# Side-chain changes in a minibinder against a DUF1440 domain-containing protein

The target is a DUF1440 domain-containing protein: MRTTRIARLWPGLLSGAAAGAAGTTALDVITYLDIAVRGRPTSTTPERTVEAMSRLFGLTVPGTSDVLANRLLGLGALTGYAAGIGMGVLLGLAYALGWRPGLLVATLVATAIALFGTNGPMTVLGVTDPRTWGVAGWISDLIPHLGYGVVTALMLHRLYRSWDR

The starting minibinder: ELDFIFDDDDGNLEDFLDSFDGMYDAVKDPNFDPNSPEFKRFVKKAVKLQGRVNFGLLGFLIVYLQKGPEEAEKLLEKFVKKYL

In silico complex, binder last:
């Protein structure tokens, strides 16, 4: 008996979106803890990514001075959530296709996707260059993305495996 | 650069859904090869679709801010027809 397209997609889509949202939250918690503890400024990479993406479409975020800065900050945050949830959905769809790794493998894959899924496009857009980061830069990027990977993998294991029962 | 995401080949929602349906059945075959061109095309379509959705959302929001909701809806309708 054939299942509908929606029935095939829905467990992976829902579980993946939820897991990606949880992973994004973990990434943000780690990032904002670092900012609070070290007193460092927030990254402007999200705002610069929004600018780069909008220029490729021939669009310009409207406003000047504080209005523009606030809009870029808001759009950057929203883009980050969309990316984190989207990567979670991609992983959830892999589960829907039958991929059932152990927790360690799932964590490593989720971490790798998060690292390359963010740093790859930003490097291509010219927003960042990983070759210039040094050891401190790599640690500052890796730890939040590992937090994403751990939490996303844990959530997928709990959410999707319950659908299999 | 972005030609990967926005070229007209195989990146829309229907192409992704057709590829998912085929892959759902194909992965159940004991002879399934995860290095197959079919699987690689499926992954490519998934990544393209994700990129297009994210760009569509961003474009909608920027036009909403520039020109209001009516023009943003027009942009979204055109984007959906062309890319999704």
């Amino acid at each position: 008996m054939r299942t509908t397209r929606i029935a095939r997609l829905w467990p992976g889509l829902l579980s993946g979106a939820a897991a990606g949202a949880a992973g994004t939250t973990a990434l943000d918690v780690i990032t904002y803890l670092d900012i609070a503890v070290r007193g460092r400024p927030t990254s402007t990479t999200p705002e610069r990514t929004v600018e780069a993406m909008s220029r490729l479409f021939g669009l310009t975020v409207p406003g000047t001075s504080d209005v523009l800065a606030n809009r870029l900050l808001g759009l950057g945050a929203l883009t980050g959530y969309a990316a984190g949830i989207g990567m979670g959905v991609l992983l959830g769809l892999a589960y829907a296709l039958g991929w059932r790794p152990g927790l360690l493998v799932a964590t490593l894959v989720a971490t790798a996707i998060a690292l390359f899924g963010t740093n790859g496009p930003m490097t291509v857009l010219g927003v960042t260059d990983p070759r210039t980061w040094g050891v401190a830069g790599w640690i500052s990027d890796l730890i939040p993305h590992l937090g994403y990977g751990v939490v996303t993998a844990l959530m997928l294991h709990r959410l999707y495996r319950s659908w299999d029962r | 650069e972005l030609d990967f995401i926005f070229d007209d080949d195989d990146g829309n929602l229907e192409d992704f859904l057709d590829s998912f349906d085929g892959m759902y059945d194909a992965v159940k075959d004991p002879n399934f090869d995860p290095n197959s061109p079919e699987f690689k095309r499926f992954v490519k379509k998934a990544v393209k679709l994700q990129g297009r959705v994210n760009f569509g959302l961003l474009g909608f929001l920027i036009v909403y801010l520039q020109k209001g909701p009516e023009e943003a809806e027009k942009l979204l309708e055109k984007f959906v027809k062309k890319y999704l």

All structures and binding effects described here come from computation, not measurement.

## F20N + F55Y

What would you expect from applying F20N + F55Y to the starting binder?

Expect much weaker binding. Binder F20, on helix 2, rests against target R8, L9 and L97, while binder F55, on helix 3, meets target M53 and F57. The variant cannot be placed reliably on the target. Both changes put polar groups into largely hydrophobic contacts, a plausible cost, though their shares cannot be separated. The start remains the running best.

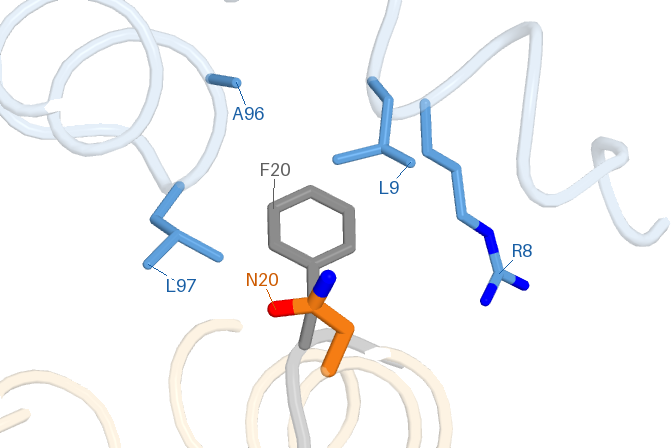
F20N laid onto the earlier pose near target R8, L9, A96 and L97, with the old side chain gray, the new one orange and target residues blue. Dashes in these pictures mark polar contacts in a single prediction; the text follows the consensus of the predictions, so the two can differ.

## E14D + V27I

Where does E14D + V27I belong: stronger binder, weaker binder or no change?

A far weaker binder is predicted. Binder E14 forms a salt bridge with target R5, and binder V27 touches target L97. The shorter aspartate might reach less well, and the larger isoleucine might crowd its neighbors. With no dependable model of the new complex, the size of the loss goes unexplained. Neither change is kept.

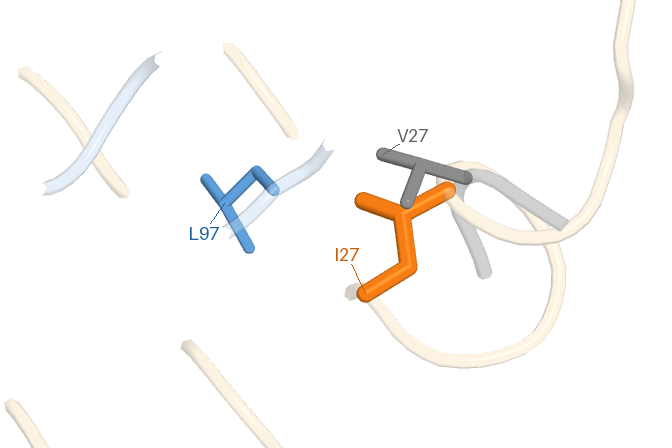
V27I superimposed on the earlier pose beside target L97.

## L2Y + G51Y

Does L2Y + G51Y damage binding to the target?

It doesn't; predicted binding improves. Binder Y2 keeps the leucine's contact with target L56 and adds V124 and L125. Where binder G51 has no lasting contact, Y51 lies against target P121 and hydrogen-bonds to the backbone of G117. Both rings appear to cover unused surface, although binder F79 loses touch with target F57. The pair is carried forward in the new running best.

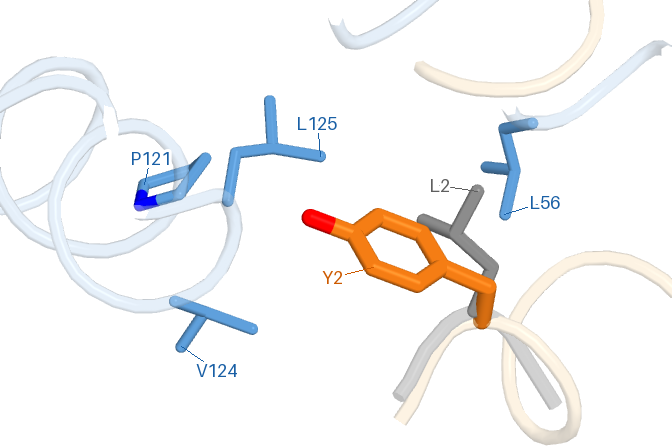
L2Y with target L56, P121, V124 and L125.

## A46R + F55Y

What should happen if A46R + F55Y is applied to the running best?

Binding is expected to fall sharply. Binder A46 only grazes target L90, and binder F55 sits against target M53, L56 and F57. No trustworthy bound arrangement emerges for the variant. A long, charged arginine probably suits this nonpolar patch poorly. F55Y is also suspect, having now accompanied two large losses, but neither isolates it. Both changes are dropped.

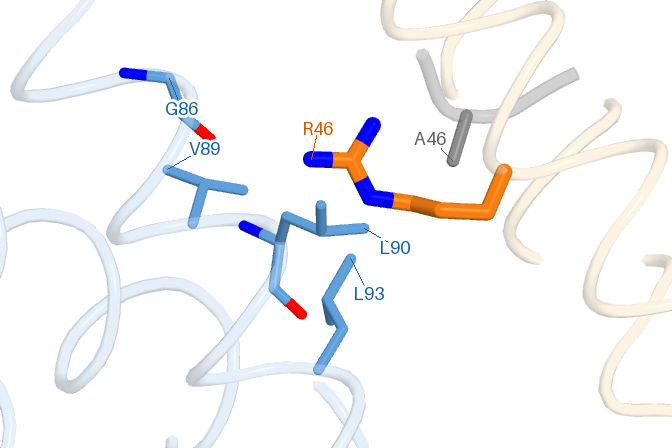
A46R near target G86, V89, L90 and L93.

## Q50F + L57F

Does Q50F + L57F make a stronger binder, a weaker one or no difference?

A stronger one, by prediction. Binder Q50 touches only target G86, whereas F50 spreads across A83, G86, M87 and L90. Binder L57 has no stable partner, but its replacement reaches target L78 and A82. The small glycine and alanines of this target helix probably leave room for flat rings. Binder N54 also gains a hydrogen bond to the backbone of target A83. Both changes join the running best.

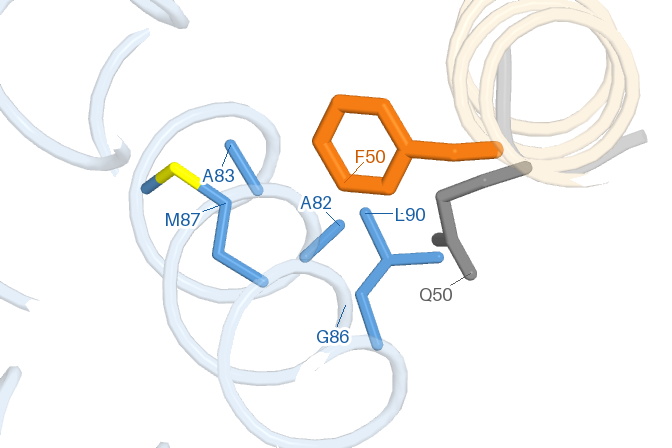
Q50F against target A82, A83, G86, M87 and L90.

## N54W + F57W

Is N54W + F57W harmful to binding?

It is; modelled binding suffers. Binder N54 touches target A82 and hydrogen-bonds to the A83 backbone. W54 bonds to the target's T79 backbone instead and contacts all three residues. However, binder W57 loses the phenylalanine's hold on target L78 and A82, and binder F50 loses target A83. Two tryptophans may be more than this stretch can seat, and the running best stands.

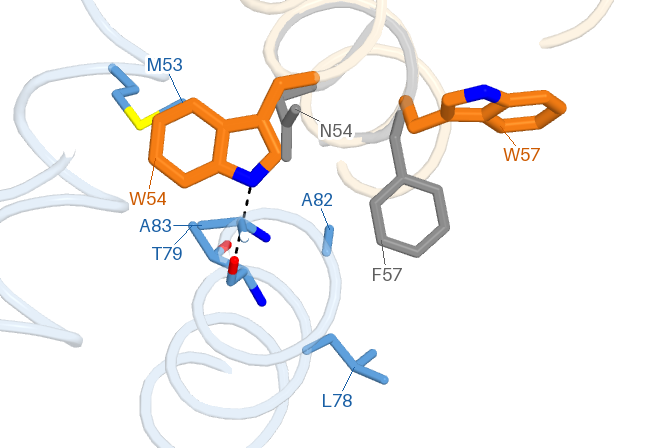
N54W + F57W among target M53, L78, T79, A82 and A83.

## L17M + L65G

What would you expect of a binder carrying L17M + L65G?

Expect a large drop in binding. Binder M17 keeps the leucine's contact with target R5 and adds L9, while binder L61 picks up target L78. But binder L65 covers target P62, R71 and L75, and G65 merely brushes P62. Lost packing and glycine's low helix propensity are the likelier causes, though L17M may contribute. The pair is discarded.

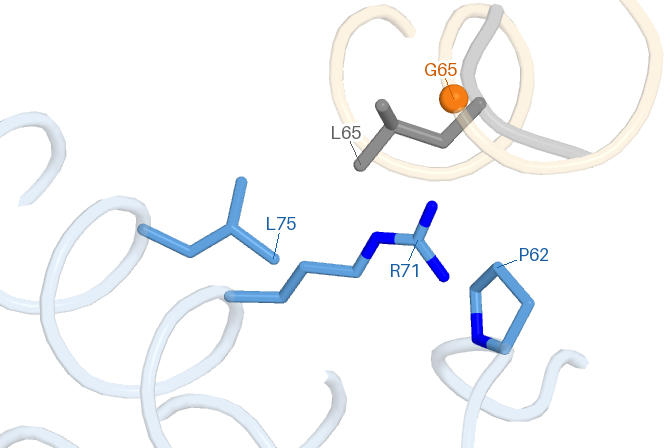
L65G facing target P62, R71 and L75.

## F6D + L65M

How would you sort F6D + L65M: stronger, weaker or unchanged?

About unchanged, in the prediction. Binder M65 preserves the leucine's contacts with target P62, R71 and L75, as a similarly sized hydrophobic residue might. Binder D6 gives up the ring's contact with target F57, but binder D3 and F4 now meet that residue, which may compensate. Binder Y2 also shifts from target L56 to L59. The running best is retained.

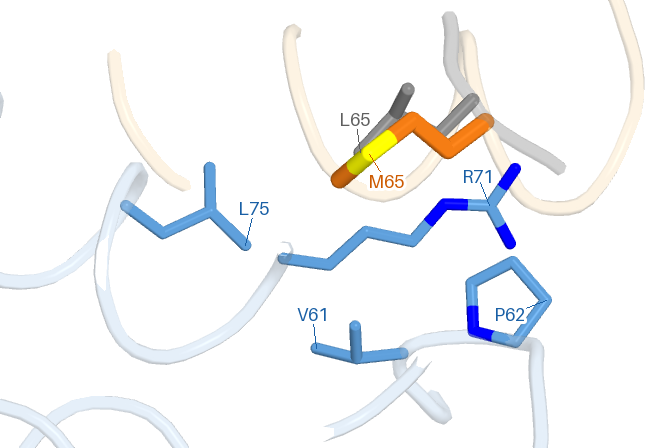
L65M with target V61, P62, R71 and L75.

## F20Y + D21E

Does binding suffer under F20Y + D21E?

It doesn't; computed binding is roughly stable. Binder Y20 retains the ring's contacts with target R8, L9 and L97, adding L93 and a hydrogen bond to the R8 backbone. Binder D21 forms salt bridges with target R5 and R8, but E21 keeps only R5. Nearby, binder L17 gains target L9 and binder M23 loses target L97. Gains and losses seem to cancel, and neither change is adopted.

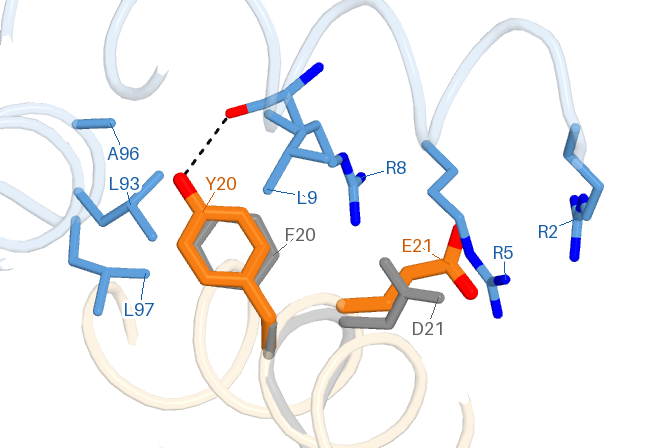
F20Y + D21E near target R5, R8, L9, L93 and L97.

## F42M + L58Y

What is likely to follow from F42M + L58Y?

Far weaker binding is predicted. Binder F42 leans on target L97, and binder L58 nestles among target V50, M53 and L75. The variant's position on the target is uncertain, so its contacts are unknown. Tyrosine may be too large and polar for the leucine's site, and flexible methionine may replace a ring poorly. Both are set aside.

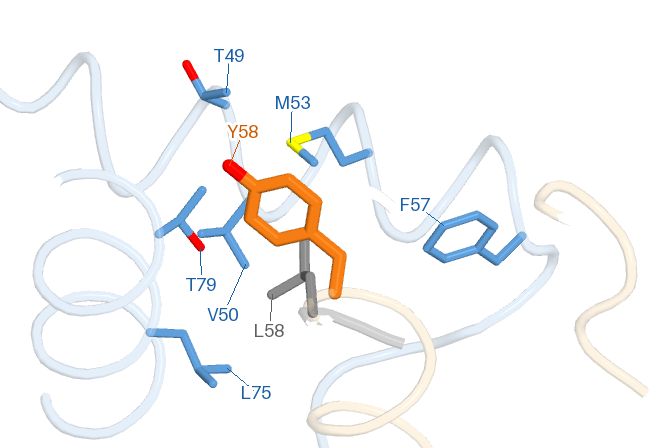
L58Y overlaid on the earlier pose with target T49, V50, M53, F57, L75 and T79.

## E1I + Y24Q

Which bin takes E1I + Y24Q: stronger, weaker or no change?

Weaker, as modelled. Binder Y24 spans target R8 and L97, whereas Q24 holds only L97, and binder F20 loses target R8 too. Binder I1 adds target P121 to the glutamate's contact with V124. Binder Y2 gains target F57, and binder L13 and E14 engage target R2. These additions apparently fail to offset the looser packing around R8, and the variant is not kept.

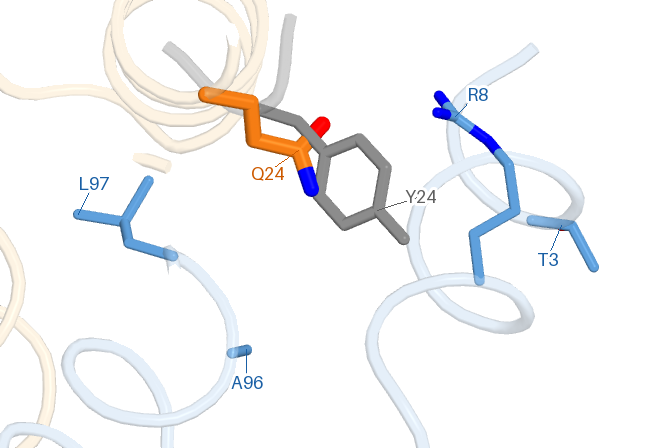
Y24Q beside target T3, R8, A96 and L97.

## L17N + A46E

Would L17N + A46E hurt binding?

It would; predicted binding suffers badly. Binder L17 lies along target R5, and binder A46 sits just within reach of target L90. The variant has no convincing docked structure. Asparagine offers less nonpolar surface to the arginine's carbon chain, and glutamate would bring a charge close to a leucine, so either could be responsible. The running best stays.

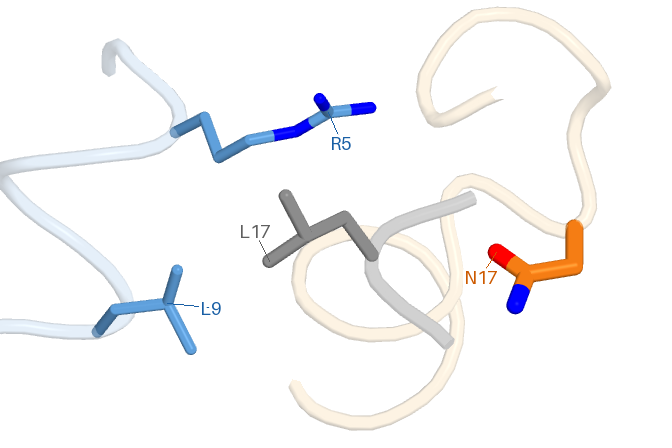
L17N placed on the earlier pose next to target R5 and L9.

## L65I + Q66R

What would you expect if L65I + Q66R were tried against the target?

Expect roughly unchanged binding. Like leucine, binder I65 meets target P62, R71 and L75. Binder R66 keeps the glutamine's contact with target P62 but loses its hydrogen bond to the T60 backbone, while binder L61 gains target L78. That hydrogen bond therefore seems dispensable, or at least replaceable. Neither change is carried forward.

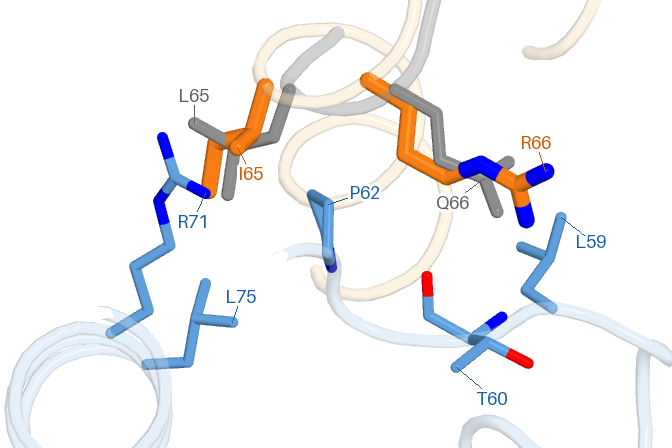
L65I + Q66R along target L59, T60, P62, R71 and L75.

## F57V + L61V

Is a binder with F57V + L61V stronger, weaker or the same?

Much weaker, by computation. Binder F57 reaches target L78 and A82, but V57 makes no persistent contact. Binder V61 still touches target L75, as L61 does. Lost reach at position 57 is the visible difference, although two β-branched valines a turn apart may also destabilize helix 3. The pair is rejected.

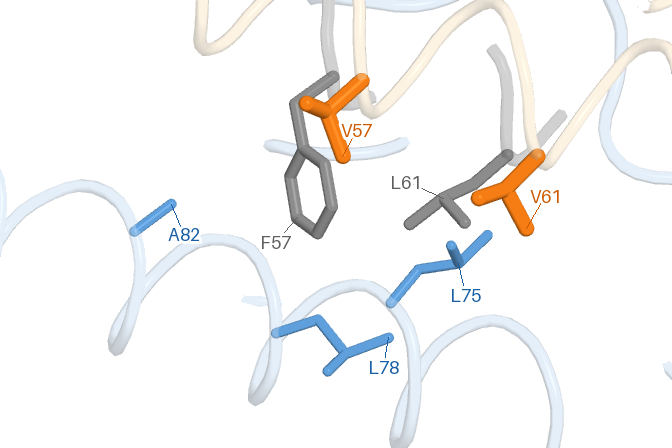
F57V + L61V opposite target L75, L78 and A82.

## E1G + L75W

Does E1G + L75W impair binding?

It doesn't; modelled binding improves. Binder E1 rests on target V124, which G1 scarcely reaches. On helix 4, binder L75 has no regular target contact, while W75 meets target L59, taking over from binder I62. Binder Y83 also gains target F57. Drawing helix 4 into the hydrophobic interface is a plausible explanation, though E1G may play a part. Both changes enter the running best.

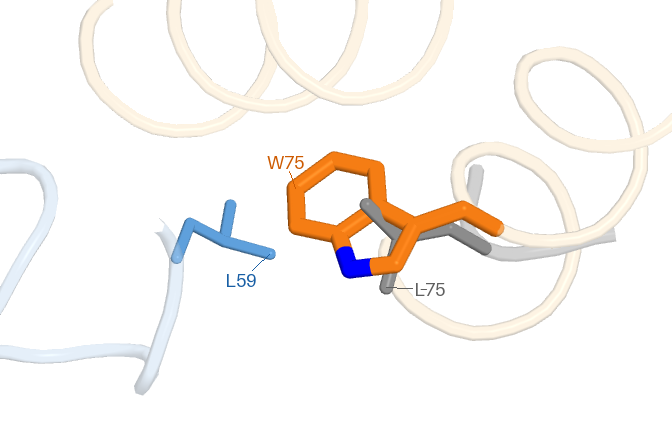
L75W beside target L59.

## S19D + Y24H

What would S19D + Y24H probably do to binding?

Expect it to weaken. Neither S19 nor D19 of the binder consistently touches the target. Binder H24 still meets target R8 and L97, as tyrosine does, but binder F20 loses target R8, while binder I62 regains target L59. The smaller, more polar ring may support the R8 patch less well, though the contacts explain the decline only partly. The changes are left out.

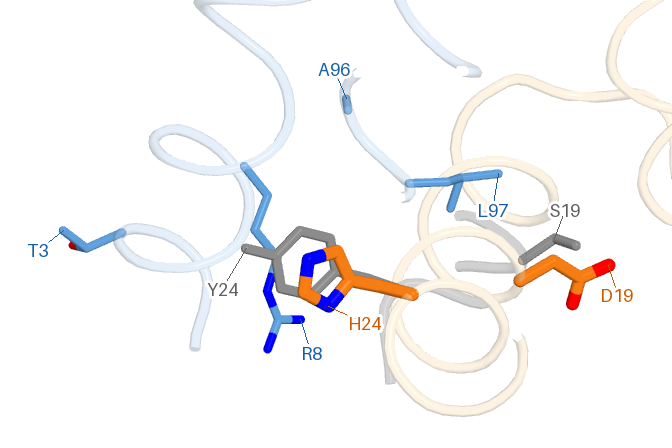
S19D + Y24H with target T3, R8, A96 and L97.

## F6I + Y24Q

Should F6I + Y24Q be filed under stronger, weaker or no change?

The prediction is weaker. Binder I6 maintains the phenylalanine's contact with target F57. Binder Q24 keeps target L97 but loses the tyrosine's contact with R8. Binder F20 also leaves target R8, and binder V27 leaves target L97. Binder L13 and L17 gain target R2, and the L17 backbone hydrogen-bonds to target R5, suggesting that helix 2 settles differently without the tyrosine. The running best holds.

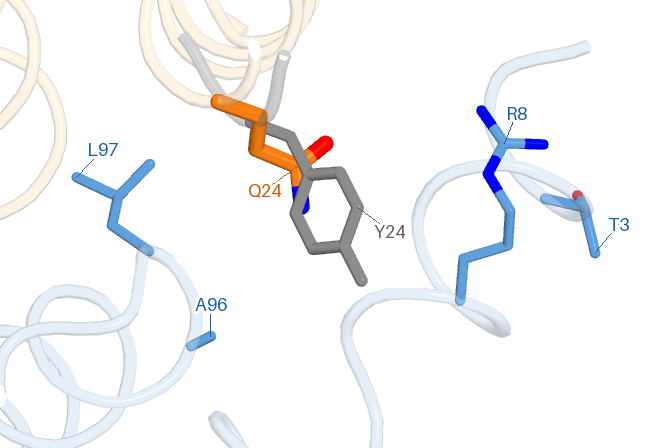
Y24Q facing target T3, R8, A96 and L97.

## E14D + Y24H

Is binding damaged by E14D + Y24H?

It is; predicted binding declines. Binder E14 has no lasting contact in the running best, while D14 forms a salt bridge with target R2, which binder L13 and L84 also engage. Binder H24, however, trades the tyrosine's packing on target R8 and L97 for glancing contact with A96 and L97, and binder F20 again loses target R8. Contacts with R2 look like a poor substitute, and neither change is kept.

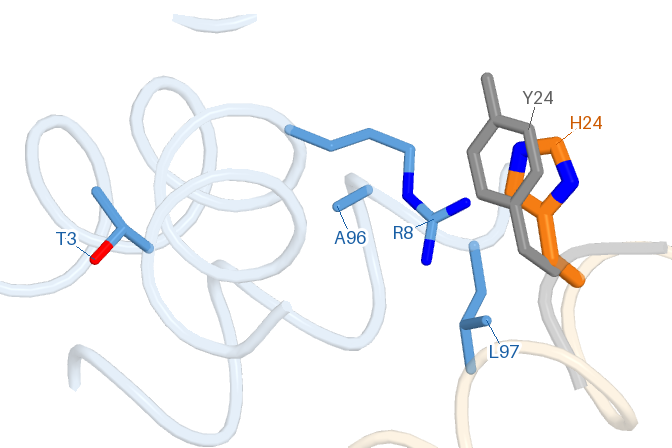
Y24H near target T3, R8, A96 and L97.

## What this target wants from a binder

The best design overall carries E1G + L2Y + Q50F + G51Y + L57F + L75W. It is predicted to bind far better than the start, with a confidently modelled interface.

Its sequence: GYDFIFDDDDGNLEDFLDSFDGMYDAVKDPNFDPNSPEFKRFVKKAVKLFYRVNFGFLGFLIVYLQKGPEEAEKWLEKFVKKYL

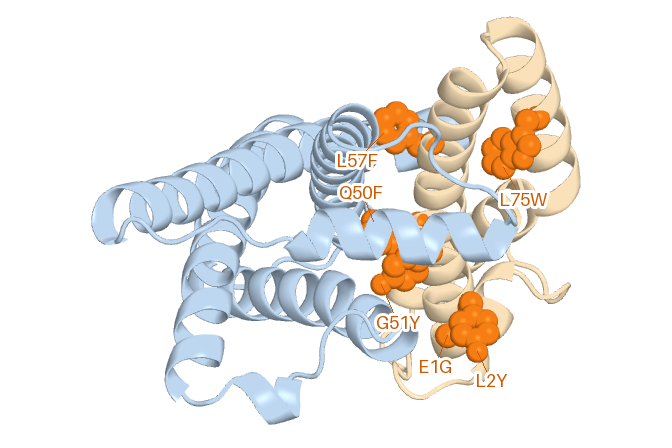
The final complex, with the target pale blue, the binder pale orange and the side chains that differ from the start as orange spheres.

The predictions favor broad hydrophobic coverage, especially by aromatic rings. Binder Y2 and Y51 cover the target's P121 to L125 region, binder F50 and F57 lie along the target helix from L78 to L90, and binder W75 reaches target L59. Each arrives with a second change, so its individual worth is inferred.

On binder helix 2, they favor phenylalanine or tyrosine at 20 and tyrosine at 24, against target R8 and L97, with acidic binder residues 18 and 21 pairing with the nearby arginines. Every variant replacing Y24 has weaker predicted binding and loses the contact between binder F20 and target R8. On helix 3, the favored design keeps F42, F55, L58 and L61 for packing, a small alanine at 46 and asparagine at 54. Position 65 appears to accept leucine, methionine or isoleucine, and positions 6 and 66 also show some tolerance.

With the caution that paired changes share the blame, the predictions argue against asparagine at binder positions 17 or 20, charge at 46, tyrosine at 55 or 58, and glycine at 65. Size seems to matter in both directions: tryptophans at 54 and 57 and valines at 57 and 61 are disfavored, as is even the conservative E14D + V27I.